# A nanobody against a winged helix-turn-helix regulator

Q: What does Tyr20 offer a binder?

A: Tyr20 is an aromatic residue of the target, a winged helix-turn-helix transcriptional regulator from Halobacteria. It sits in a helix, in a neighborhood crowded with acids: Asp12, Glu13, Asp16, Asp64 and Glu65. A binder here meets a greasy, aromatic spot ringed by negative charge. Proteins of this family typically bind DNA.

Target sequence: MPGEAEDNGLSDEELDLYGYVSSSKRRVSVVTALKDNPMTPKQVAESADIRLNHVSNVLSELSDEALVTCINPHRKRGRVYRLTEVGDRVSKKVIQNE

Q: What does the starting binder bring?

A: It is a nanobody, numbered here sequentially along its chain. In CDR2, Phe52 and Phe57 both lie against Tyr20, while Lys54 forms a salt bridge with Asp64. In CDR3, Arg99 forms salt bridges with Asp16 and Glu65, Tyr97 hydrogen-bonds to Asp16, and Leu111 covers Ala66 and Val86.

Starting binder sequence: QVQLVESGGGVVQPGRSLRLSCAASGSISSINAMGWYRQAPGKQRELVASIFLKGGFTNYADSVKGRFTISRDNSKNTMYLQMNSLKPEDTAVYYCYARTTVVDSYGRRTLYYYWGQGTQVTVSS

Backbone model:
């Protein structure tokens, strides 16, 4: 079904992204930290007890899959990240299955 | 503006193998993941396998784990599904997909999917 971008397949695609997040303890920790509030990478690092450079790498991975987004991208420092709508659904499923 | 063309389907006996190919063309630099769905007559489509282009993470449906292998040849922009030990329940139309992330002028990130036309796999004695 070429070119179609509808909600009909989102649950199947969430399963794929769920597997991606669940396969990495760091990805799980970062989405868990973001579940309730947007955070800077430093805040995520403190909340998840993960080194800052690892947090930055995980945020980049999650951004590439549209699971997180930066809400103030114009800033050079103090960038704040939040879960996207898809990221929120995936993170809830990840947290439920702990 | 990604085009996907599947090939390699056919009719085979149980226990045999097939290799599906999915060639991608067009605006392929934005693709983050590729994979395969299948749909049998009268059933909902289901994810079979996926591969994340960054990092190489792979997913498989439980029903195909250990029998199917997804891989990618970056030089040809082609994804493969090696299907071993085929069973009658693997009979379906197999669709490849590619997922992209679209970033708008406000920095909002959304997912966009491209689909192939499908290739029939029939496993029958």
């Amino acid at each position: 079904m070429p070119g179609e971008a509808e909600d009909n397949g989102l649950s199947d695609e969430e399963l794929d992204l769920y597997g991606y997040v669940s396969s990495s303890k760091r990805r799980v920790s970062v989405v868990t930290a973001l579940k309730d509030n947007p955070m800077t990478p430093k805040q995520v690092a403190e909340s998840a007890d993960i080194r800052l450079n690892h947090v930055s790498n995980v945020l980049s991975e999650l951004s590439d899959e549209a699971l997180v987004t930066c809400i103030n991208p114009h800033r050079k420092r103090g960038r704040v990240y939040r879960l996207t709508e898809v990221g929120d659904r995936v993170s809830k499923k990840v947290i439920q299955n702990e | 503006q990604v085009q996907l063309v599947e090939s390699g389907g056919g009719v085979v006996q149980p226990g045999r193998s097939l290799r599906l190919s999915c060639a991608a063309s067009g605006s392929i630099s934005s693709i983050n993941a590729m994979g395969w769905y299948r749909q049998a007559p009268g059933k909902q489509r289901e994810l079979v396998a996926s591969i994340f282009l960054k990092g190489g993470f792979t997913n498989y449906a439980d029903s195909v784990k250990g029998r199917f292998t997804i891989s990618r040849d970056n030089s040809k922009n082609t994804m493969y599904l090696q299907m071993n030990s085929l069973k009658p329940e693997d009979t379906a139309v197999y669709y490849c997909y590619a997922r992209t992330t679209v970033v708008d002028s406000y920095g909002r990130r959304t997912l966009y999917y491209y689909w192939g036309q499908g290739t029939q796999v029939t496993v029958s004695s």

Every structure and every binding outcome below is a computed estimate; nothing has been measured in the laboratory. Each trial is compared with the incumbent, the best design so far.

## 1. Ser50Asn and Phe52Ser

Q: What happens when two CDR2 residues change together, Ser50Asn and Phe52Ser?

A: The variant is far less likely to bind, by the model, so the starting design remains the incumbent. Phe52 had rested against Asp16, Leu17, Tyr20 and Glu65, while Ser50 only grazed Asp16. With both mutations the model finds no reliable placement. Serine is small and polar, so the loss of phenylalanine's broad aromatic surface probably matters, though the pair cannot separate the two effects.

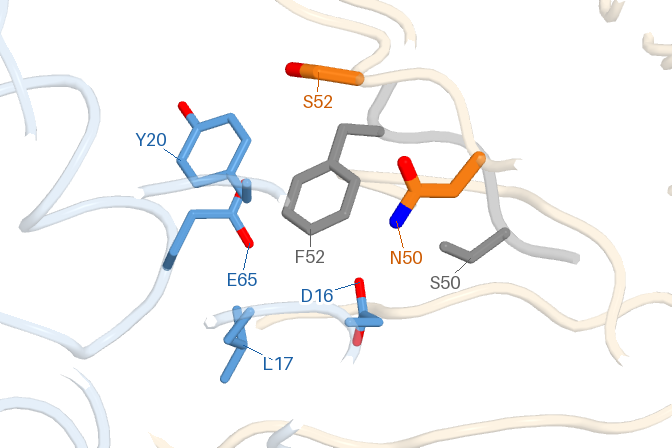
Ser50Asn and Phe52Ser, with the old side chains gray, the new ones orange and the target's Asp16, Leu17, Tyr20 and Glu65 blue. The close-ups each come from a single predicted structure, whose polar contacts are dashed; only those that persist from model to model count as bonds in the text.

## 2. Phe52Asp and Tyr112Asp

Q: What if Phe52Asp in CDR2 is joined by Tyr112Asp in CDR3?

A: By the score this pair is inferior, and the incumbent stands. Asp52 still touches Tyr20 but now lies close to Glu65, another negative charge; repulsion there is a likely part of the problem. Residue 112 has no steady target contact before or after. The binder shifts: Arg45 gains a salt bridge with Asp12, but Phe57 loses Gly19 and Tyr20, and Leu47 loses Asp16.

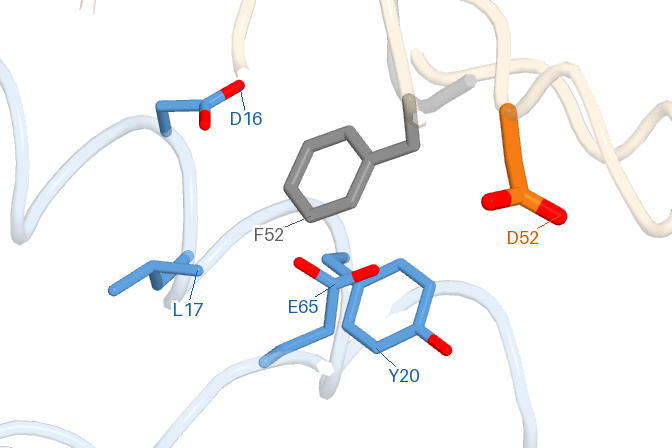
Phe52Asp beside the target's Asp16, Leu17, Tyr20 and Glu65.

## 3. Ser50His and Tyr97Arg

Q: How does the binder fare with Ser50His in CDR2 and Tyr97Arg in CDR3?

A: It is expected to be a weaker binder, and is not carried forward. Tyr97 had hydrogen-bonded to Asp16; Arg97 instead forms a salt bridge with Glu65, and His50 rests on Ala66. The whole binder also sits differently. A new salt bridge evidently does not make up for what changes elsewhere, but which mutation does the harm is unresolved.

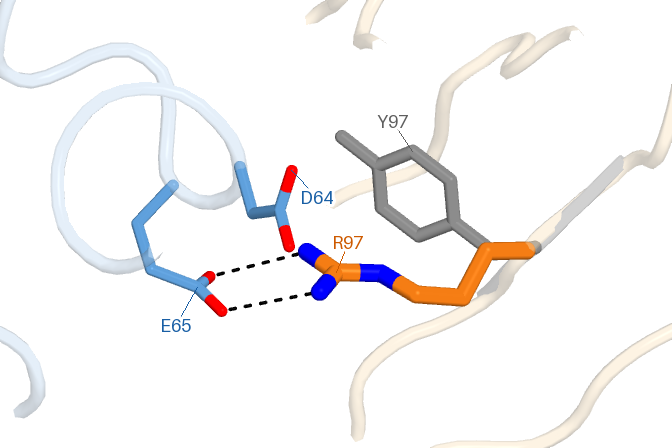
Tyr97Arg near the target's Asp64 and Glu65, with the old binder laid onto the new pose.

## 4. Arg108Asn

Q: What does the single CDR3 mutation Arg108Asn do?

A: This variant is more likely to bind, by the model, and becomes the new incumbent. Neither Arg108 nor Asn108 shows a steady target contact here. The one recorded gain is next door, where Arg109 adds a hydrogen bond to Ser63. Swapping a long charged side chain for a shorter neutral one may ease the neighborhood, but the contacts explain little of the improvement.

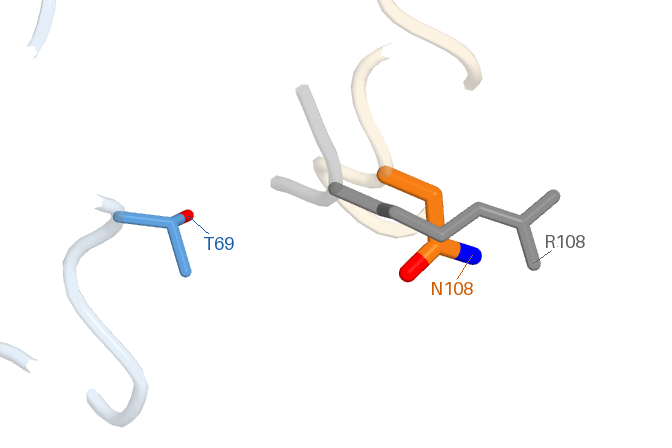
Arg108Asn near the target's Thr69.

## 5. Phe52Ile and Lys54Arg

Q: What follows from Phe52Ile and Lys54Arg, both in CDR2?

A: The score barely distinguishes this pair from the incumbent, which is kept. Ile52 still touches Tyr20 and Glu65 but gives up Asp16 and Leu17. Arg54 keeps the salt bridge with Asp64 and adds hydrogen bonds to the target's Asn57 and Ser60, along with contact with Glu61. Elsewhere, Tyr97 loses its contacts with Asp16. Gains around Arg54 may be balancing losses around Ile52.

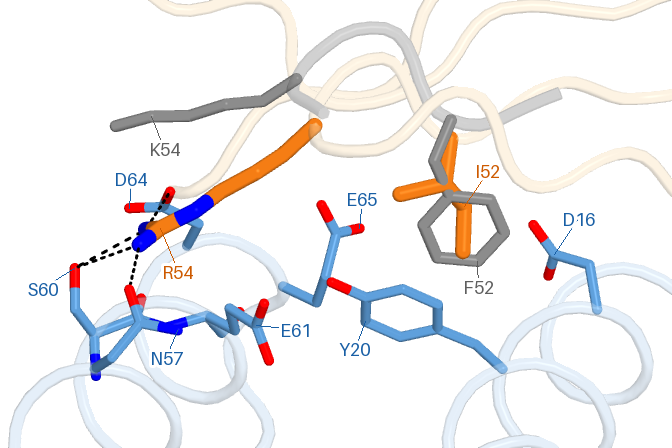
Phe52Ile and Lys54Arg with the target's Asp16, Tyr20, Asn57, Ser60, Glu61, Asp64 and Glu65.

## 6. Phe52Ile

Q: And Phe52Ile by itself, with Lys54 left in place?

A: Alone, it is expected to be a far weaker binder, and the incumbent holds. Ile52 again reaches Tyr20 and Glu65 but not Asp16 or Leu17. Lys54 loses some of its contact with Asp64, while Arg109 touches Ser63. Isoleucine is greasy but smaller than phenylalanine and not aromatic, which probably costs it here. Set beside the previous trial, this suggests that Lys54Arg was compensating.

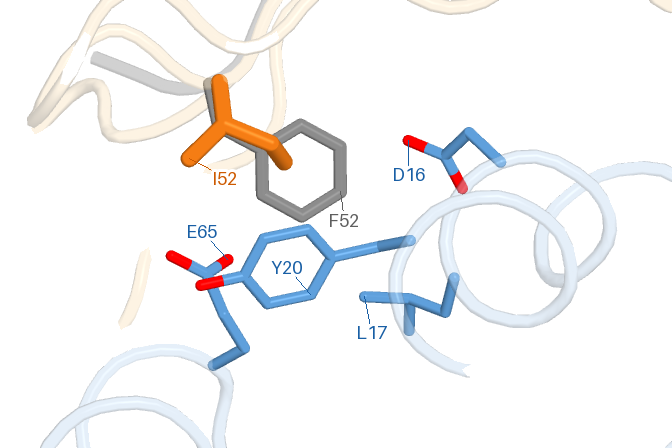
Phe52Ile with the target's Asp16, Leu17, Tyr20 and Glu65.

## 7. Asn32Asp and Gly107Asp

Q: What do two new acids do, Asn32Asp in CDR1 and Gly107Asp in CDR3?

A: They leave the design far inferior by the score, so the incumbent is unchanged. Asn32 had hydrogen-bonded to the backbone of Asp64, and Gly107 had only brushed Thr69. The variant has no dependable predicted placement. A negative charge at position 32 would face Asp64 and Glu65, so repulsion is a reasonable suspicion, though the two mutations were not separated.

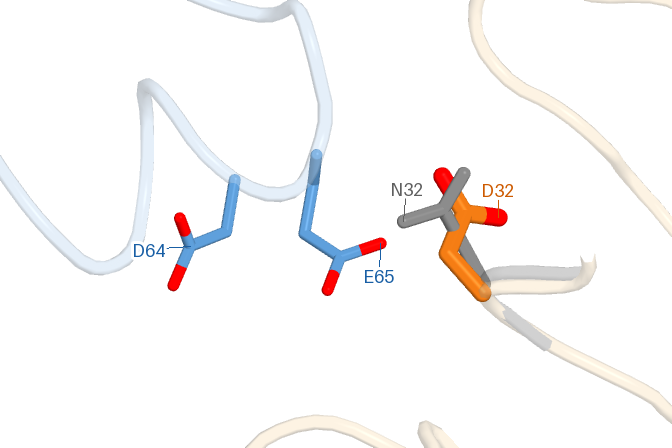
Asn32Asp near the target's Asp64 and Glu65, with the variant laid onto the earlier design's pose.

## 8. Arg99Phe

Q: Can an aromatic ring serve at CDR3 position 99, through Arg99Phe?

A: The model rates this variant far less likely to bind, and it is set aside. Arg99 had bridged Asp16 and Glu65 and rested on Leu17. With Phe99, no trustworthy arrangement emerges. Phenylalanine can offer greasy contact but no charge, so the loss of pairing with two acids is the likely cost.

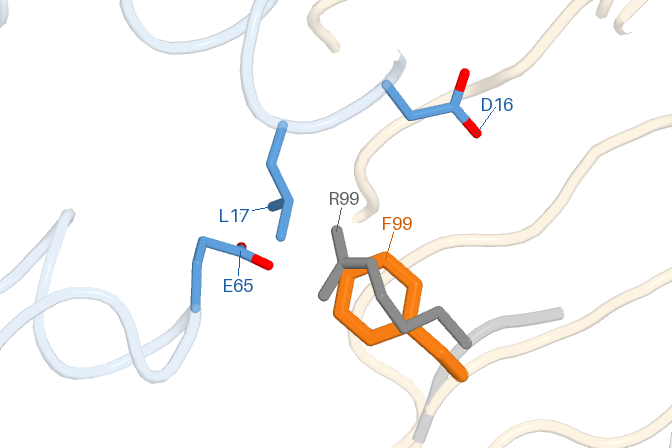
Arg99Phe with the target's Asp16, Leu17 and Glu65.

## 9. Arg99His

Q: What about Arg99His at the same position?

A: This too is expected to be a far weaker binder, leaving the incumbent in place. His99 makes only slight contact with Ser63 and Asp64, and the binder adopts a different pose. Histidine is shorter than arginine and often uncharged, so it is probably a poor substitute between Asp16 and Glu65.

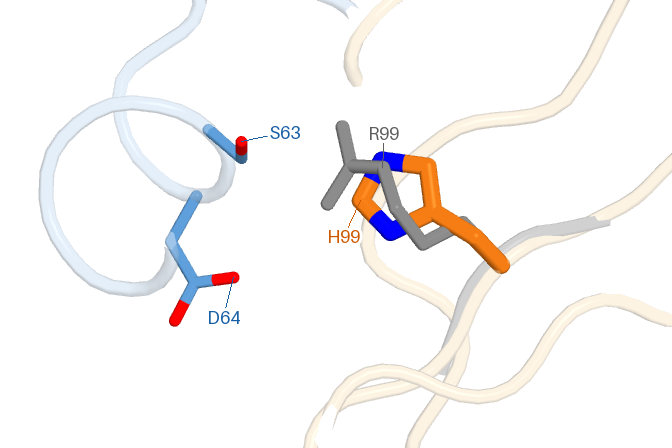
Arg99His near the target's Ser63 and Asp64, with the old binder laid onto the new pose.

## 10. Phe57Asp and Leu111Pro

Q: What is the effect of Phe57Asp in CDR2 together with Leu111Pro in CDR3?

A: The pair is superior by the score and becomes the new incumbent. Phe57 had touched Gly19, Tyr20 and Ser23; Asp57 keeps Tyr20 and gains a salt bridge with Arg27, a sensible match of opposite charges. Pro111 retains Ala66 and Val86 and adds Leu17. Thr101 also hydrogen-bonds to the backbone of Asp64. The credit stays shared, since neither mutation was tried alone.

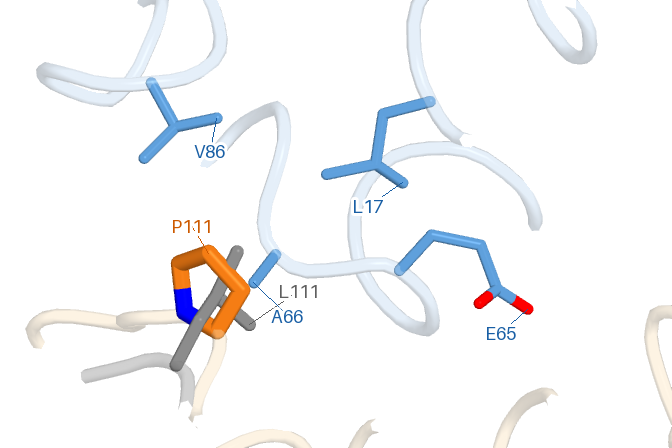
Leu111Pro with the target's Leu17, Glu65, Ala66 and Val86.

## 11. Tyr97Lys and Tyr113Lys

Q: What if two CDR3 tyrosines become lysines, Tyr97Lys and Tyr113Lys?

A: The result is far less likely to bind, by the model, and the incumbent stays. Both tyrosines had touched and hydrogen-bonded to Asp16, and Tyr113 also engaged Glu13. Both lysines form salt bridges with Glu13 instead, and Tyr37 loses its contacts there. Added positive charge apparently does not replace the tyrosines' mix of aromatic surface and hydrogen bonding.

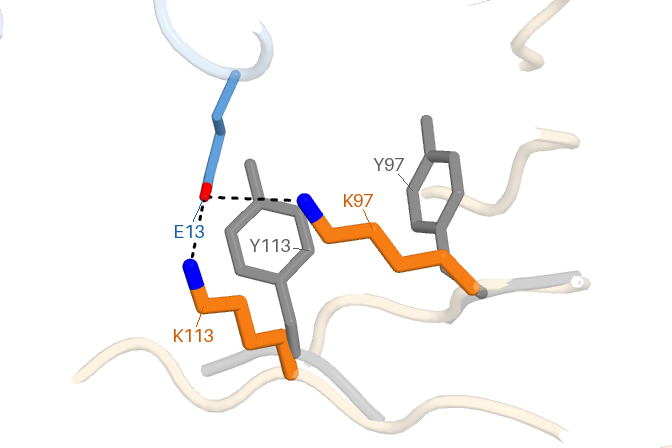
Tyr97Lys and Tyr113Lys near the target's Glu13, with the old binder laid onto the new pose.

## 12. Asn32Thr and Gly55Thr

Q: How do two threonines perform, Asn32Thr in CDR1 and Gly55Thr in CDR2?

A: Together they make a design expected to be a stronger binder, and it takes over as the incumbent. Asn32 had by now only grazed Asp64 and Glu65; Thr32 hydrogen-bonds to Glu65. Gly55 had no steady contact, whereas Thr55 rests against Tyr20 and Glu61. Pro111 gives up Leu17. The added side chain at 55 plausibly helps, but the two contributions are not separated.

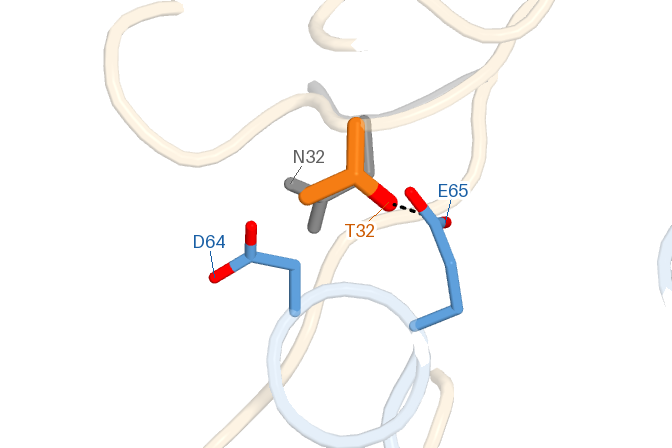
Asn32Thr near the target's Asp64 and Glu65.

## 13. Tyr113His

Q: What does Tyr113His in CDR3 do on its own?

A: It is inferior by the score, and the incumbent remains. His113 still touches and hydrogen-bonds to Glu13 but loses Asp16 altogether. New hydrogen bonds from Ser50 and Asn59 reach Asp16, yet Tyr97 no longer rests against it. Histidine's smaller ring probably covers less of the site than tyrosine's.

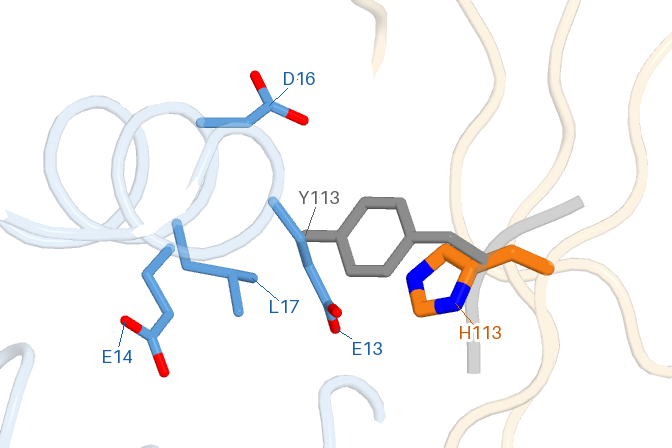
Tyr113His with the target's Glu13, Glu14, Asp16 and Leu17.

## 14. Phe52Tyr

Q: What does one added hydroxyl do in CDR2, through Phe52Tyr?

A: The mutation makes binding far less likely in the model's estimate, so it is not adopted. Tyr52 hydrogen-bonds to the backbone of Asp16 and Tyr20, but of Phe52's four contacts it rests only against Tyr20. Asp57 loses Tyr20 and Thr101 loses Ala66. The more polar ring seems to suit this spot poorly.

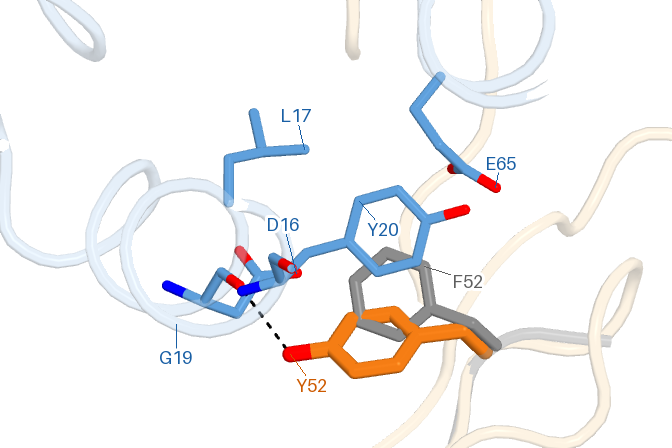
Phe52Tyr with the target's Asp16, Leu17, Gly19, Tyr20 and Glu65.

## 15. Thr101Ile

Q: What changes with Thr101Ile in CDR3?

A: Very little: it is about as likely to bind, by the model, and the incumbent is retained. Ile101 gives up the hydrogen bond to the backbone of Asp64 and contact with Ala66, resting on Glu65 instead. Arg99 loses its salt bridge with Asp16 but hydrogen-bonds to the backbone of Glu65. These gains and losses may roughly cancel.

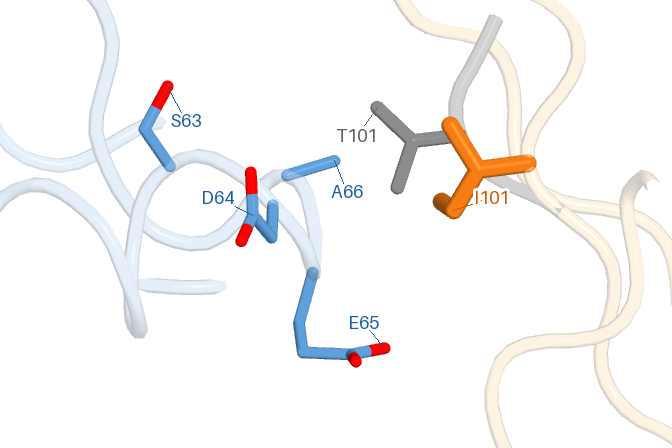
Thr101Ile with the target's Ser63, Asp64, Glu65 and Ala66.

## 16. Thr32Asp and Lys54Arg

Q: What comes of Thr32Asp in CDR1 with Lys54Arg in CDR2?

A: This is expected to be a far weaker binder, and the incumbent holds. Thr32 had hydrogen-bonded to Glu65, and Lys54 had bridged Asp64. The variant has no convincing predicted pose. Asp32 would put negative charge near Asp64 and Glu65, a probable liability, although the mutations were tried only as a pair.

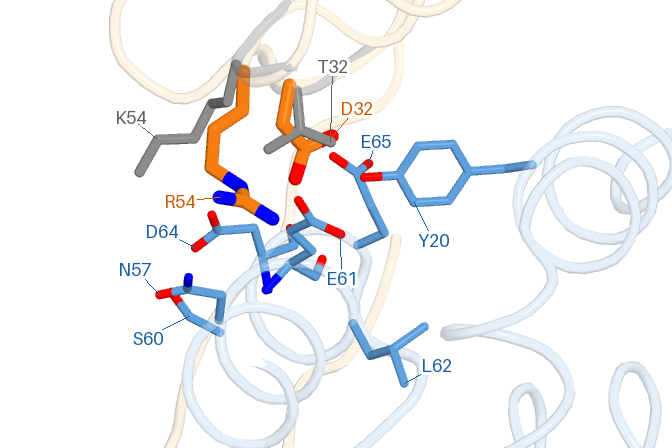
Thr32Asp and Lys54Arg with the target's Tyr20, Asn57, Ser60, Glu61, Leu62, Asp64 and Glu65, the variant laid onto the earlier design's pose.

## 17. Ser50Lys and Phe52Tyr

Q: What if Phe52Tyr is combined with Ser50Lys, also in CDR2?

A: The pair is far inferior by the score and does not displace the incumbent. No reliable pose emerges to show what Lys50 or Tyr52 would touch. Phe52Tyr alone was already far inferior, so Lys50 offers no evident rescue; its separate effect is unknown.

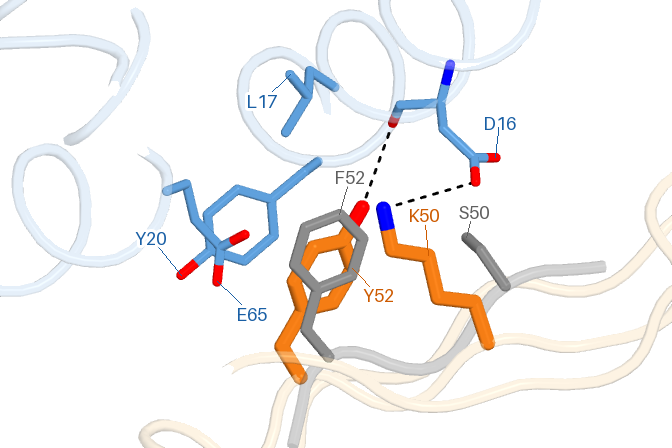
Ser50Lys and Phe52Tyr with the target's Asp16, Leu17, Tyr20 and Glu65.

## The final design

Q: Which design finishes best?

A: It is the one carrying Arg108Asn, Phe57Asp, Leu111Pro, Asn32Thr and Gly55Thr, expected to be a far stronger binder than the starting design. In its modelled interface, Asn108 also hydrogen-bonds to Arg82.

Final binder sequence: QVQLVESGGGVVQPGRSLRLSCAASGSISSITAMGWYRQAPGKQRELVASIFLKTGDTNYADSVKGRFTISRDNSKNTMYLQMNSLKPEDTAVYYCYARTTVVDSYGNRTPYYYWGQGTQVTVSS

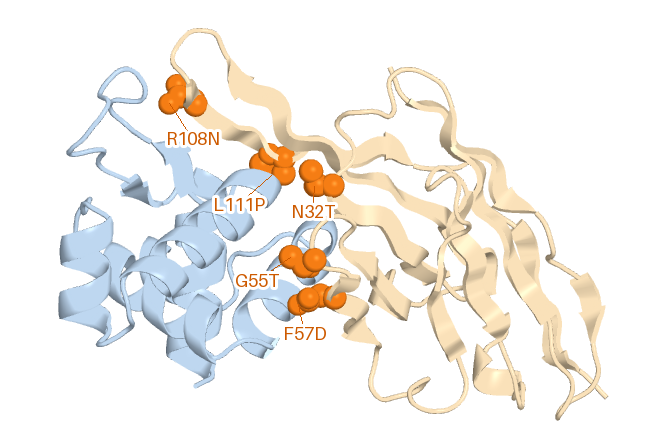
The whole final complex, target pale blue and binder pale orange, with the side chains that differ from the start as orange spheres.

## What this target wants from a binder

Q: Which positions carry the interface, and what does each need?

A: The predictions favor phenylalanine at 52, against Asp16, Leu17, Tyr20 and Glu65. Serine, aspartate, isoleucine and tyrosine brought no gain there, and only isoleucine paired with Lys54Arg held level. They favor arginine at 99, between Asp16 and Glu65, and tyrosine at 113. Tyrosine at 97 also looks worth keeping, though its replacements were tested only in pairs.

Position 54 suits a positive charge facing Asp64; whether lysine or arginine is better remains open. Threonine at 32 and 55, and aspartate at 57 with proline at 111, are favored as pairs. Asparagine is favored over arginine at 108, while 101 tolerates threonine or isoleucine.

Q: What is best avoided?

A: New acids near Asp64 and Glu65: aspartate at 32 fared badly in both of its pairings, and aspartate at 52 in its one. Acid is not barred everywhere, since Asp57 has Arg27 to pair with. Nor is positive charge a cure-all: new salt bridges from positions 97 and 113 came with weaker predicted binding. The predictions favor matching charge while keeping the aromatic contacts.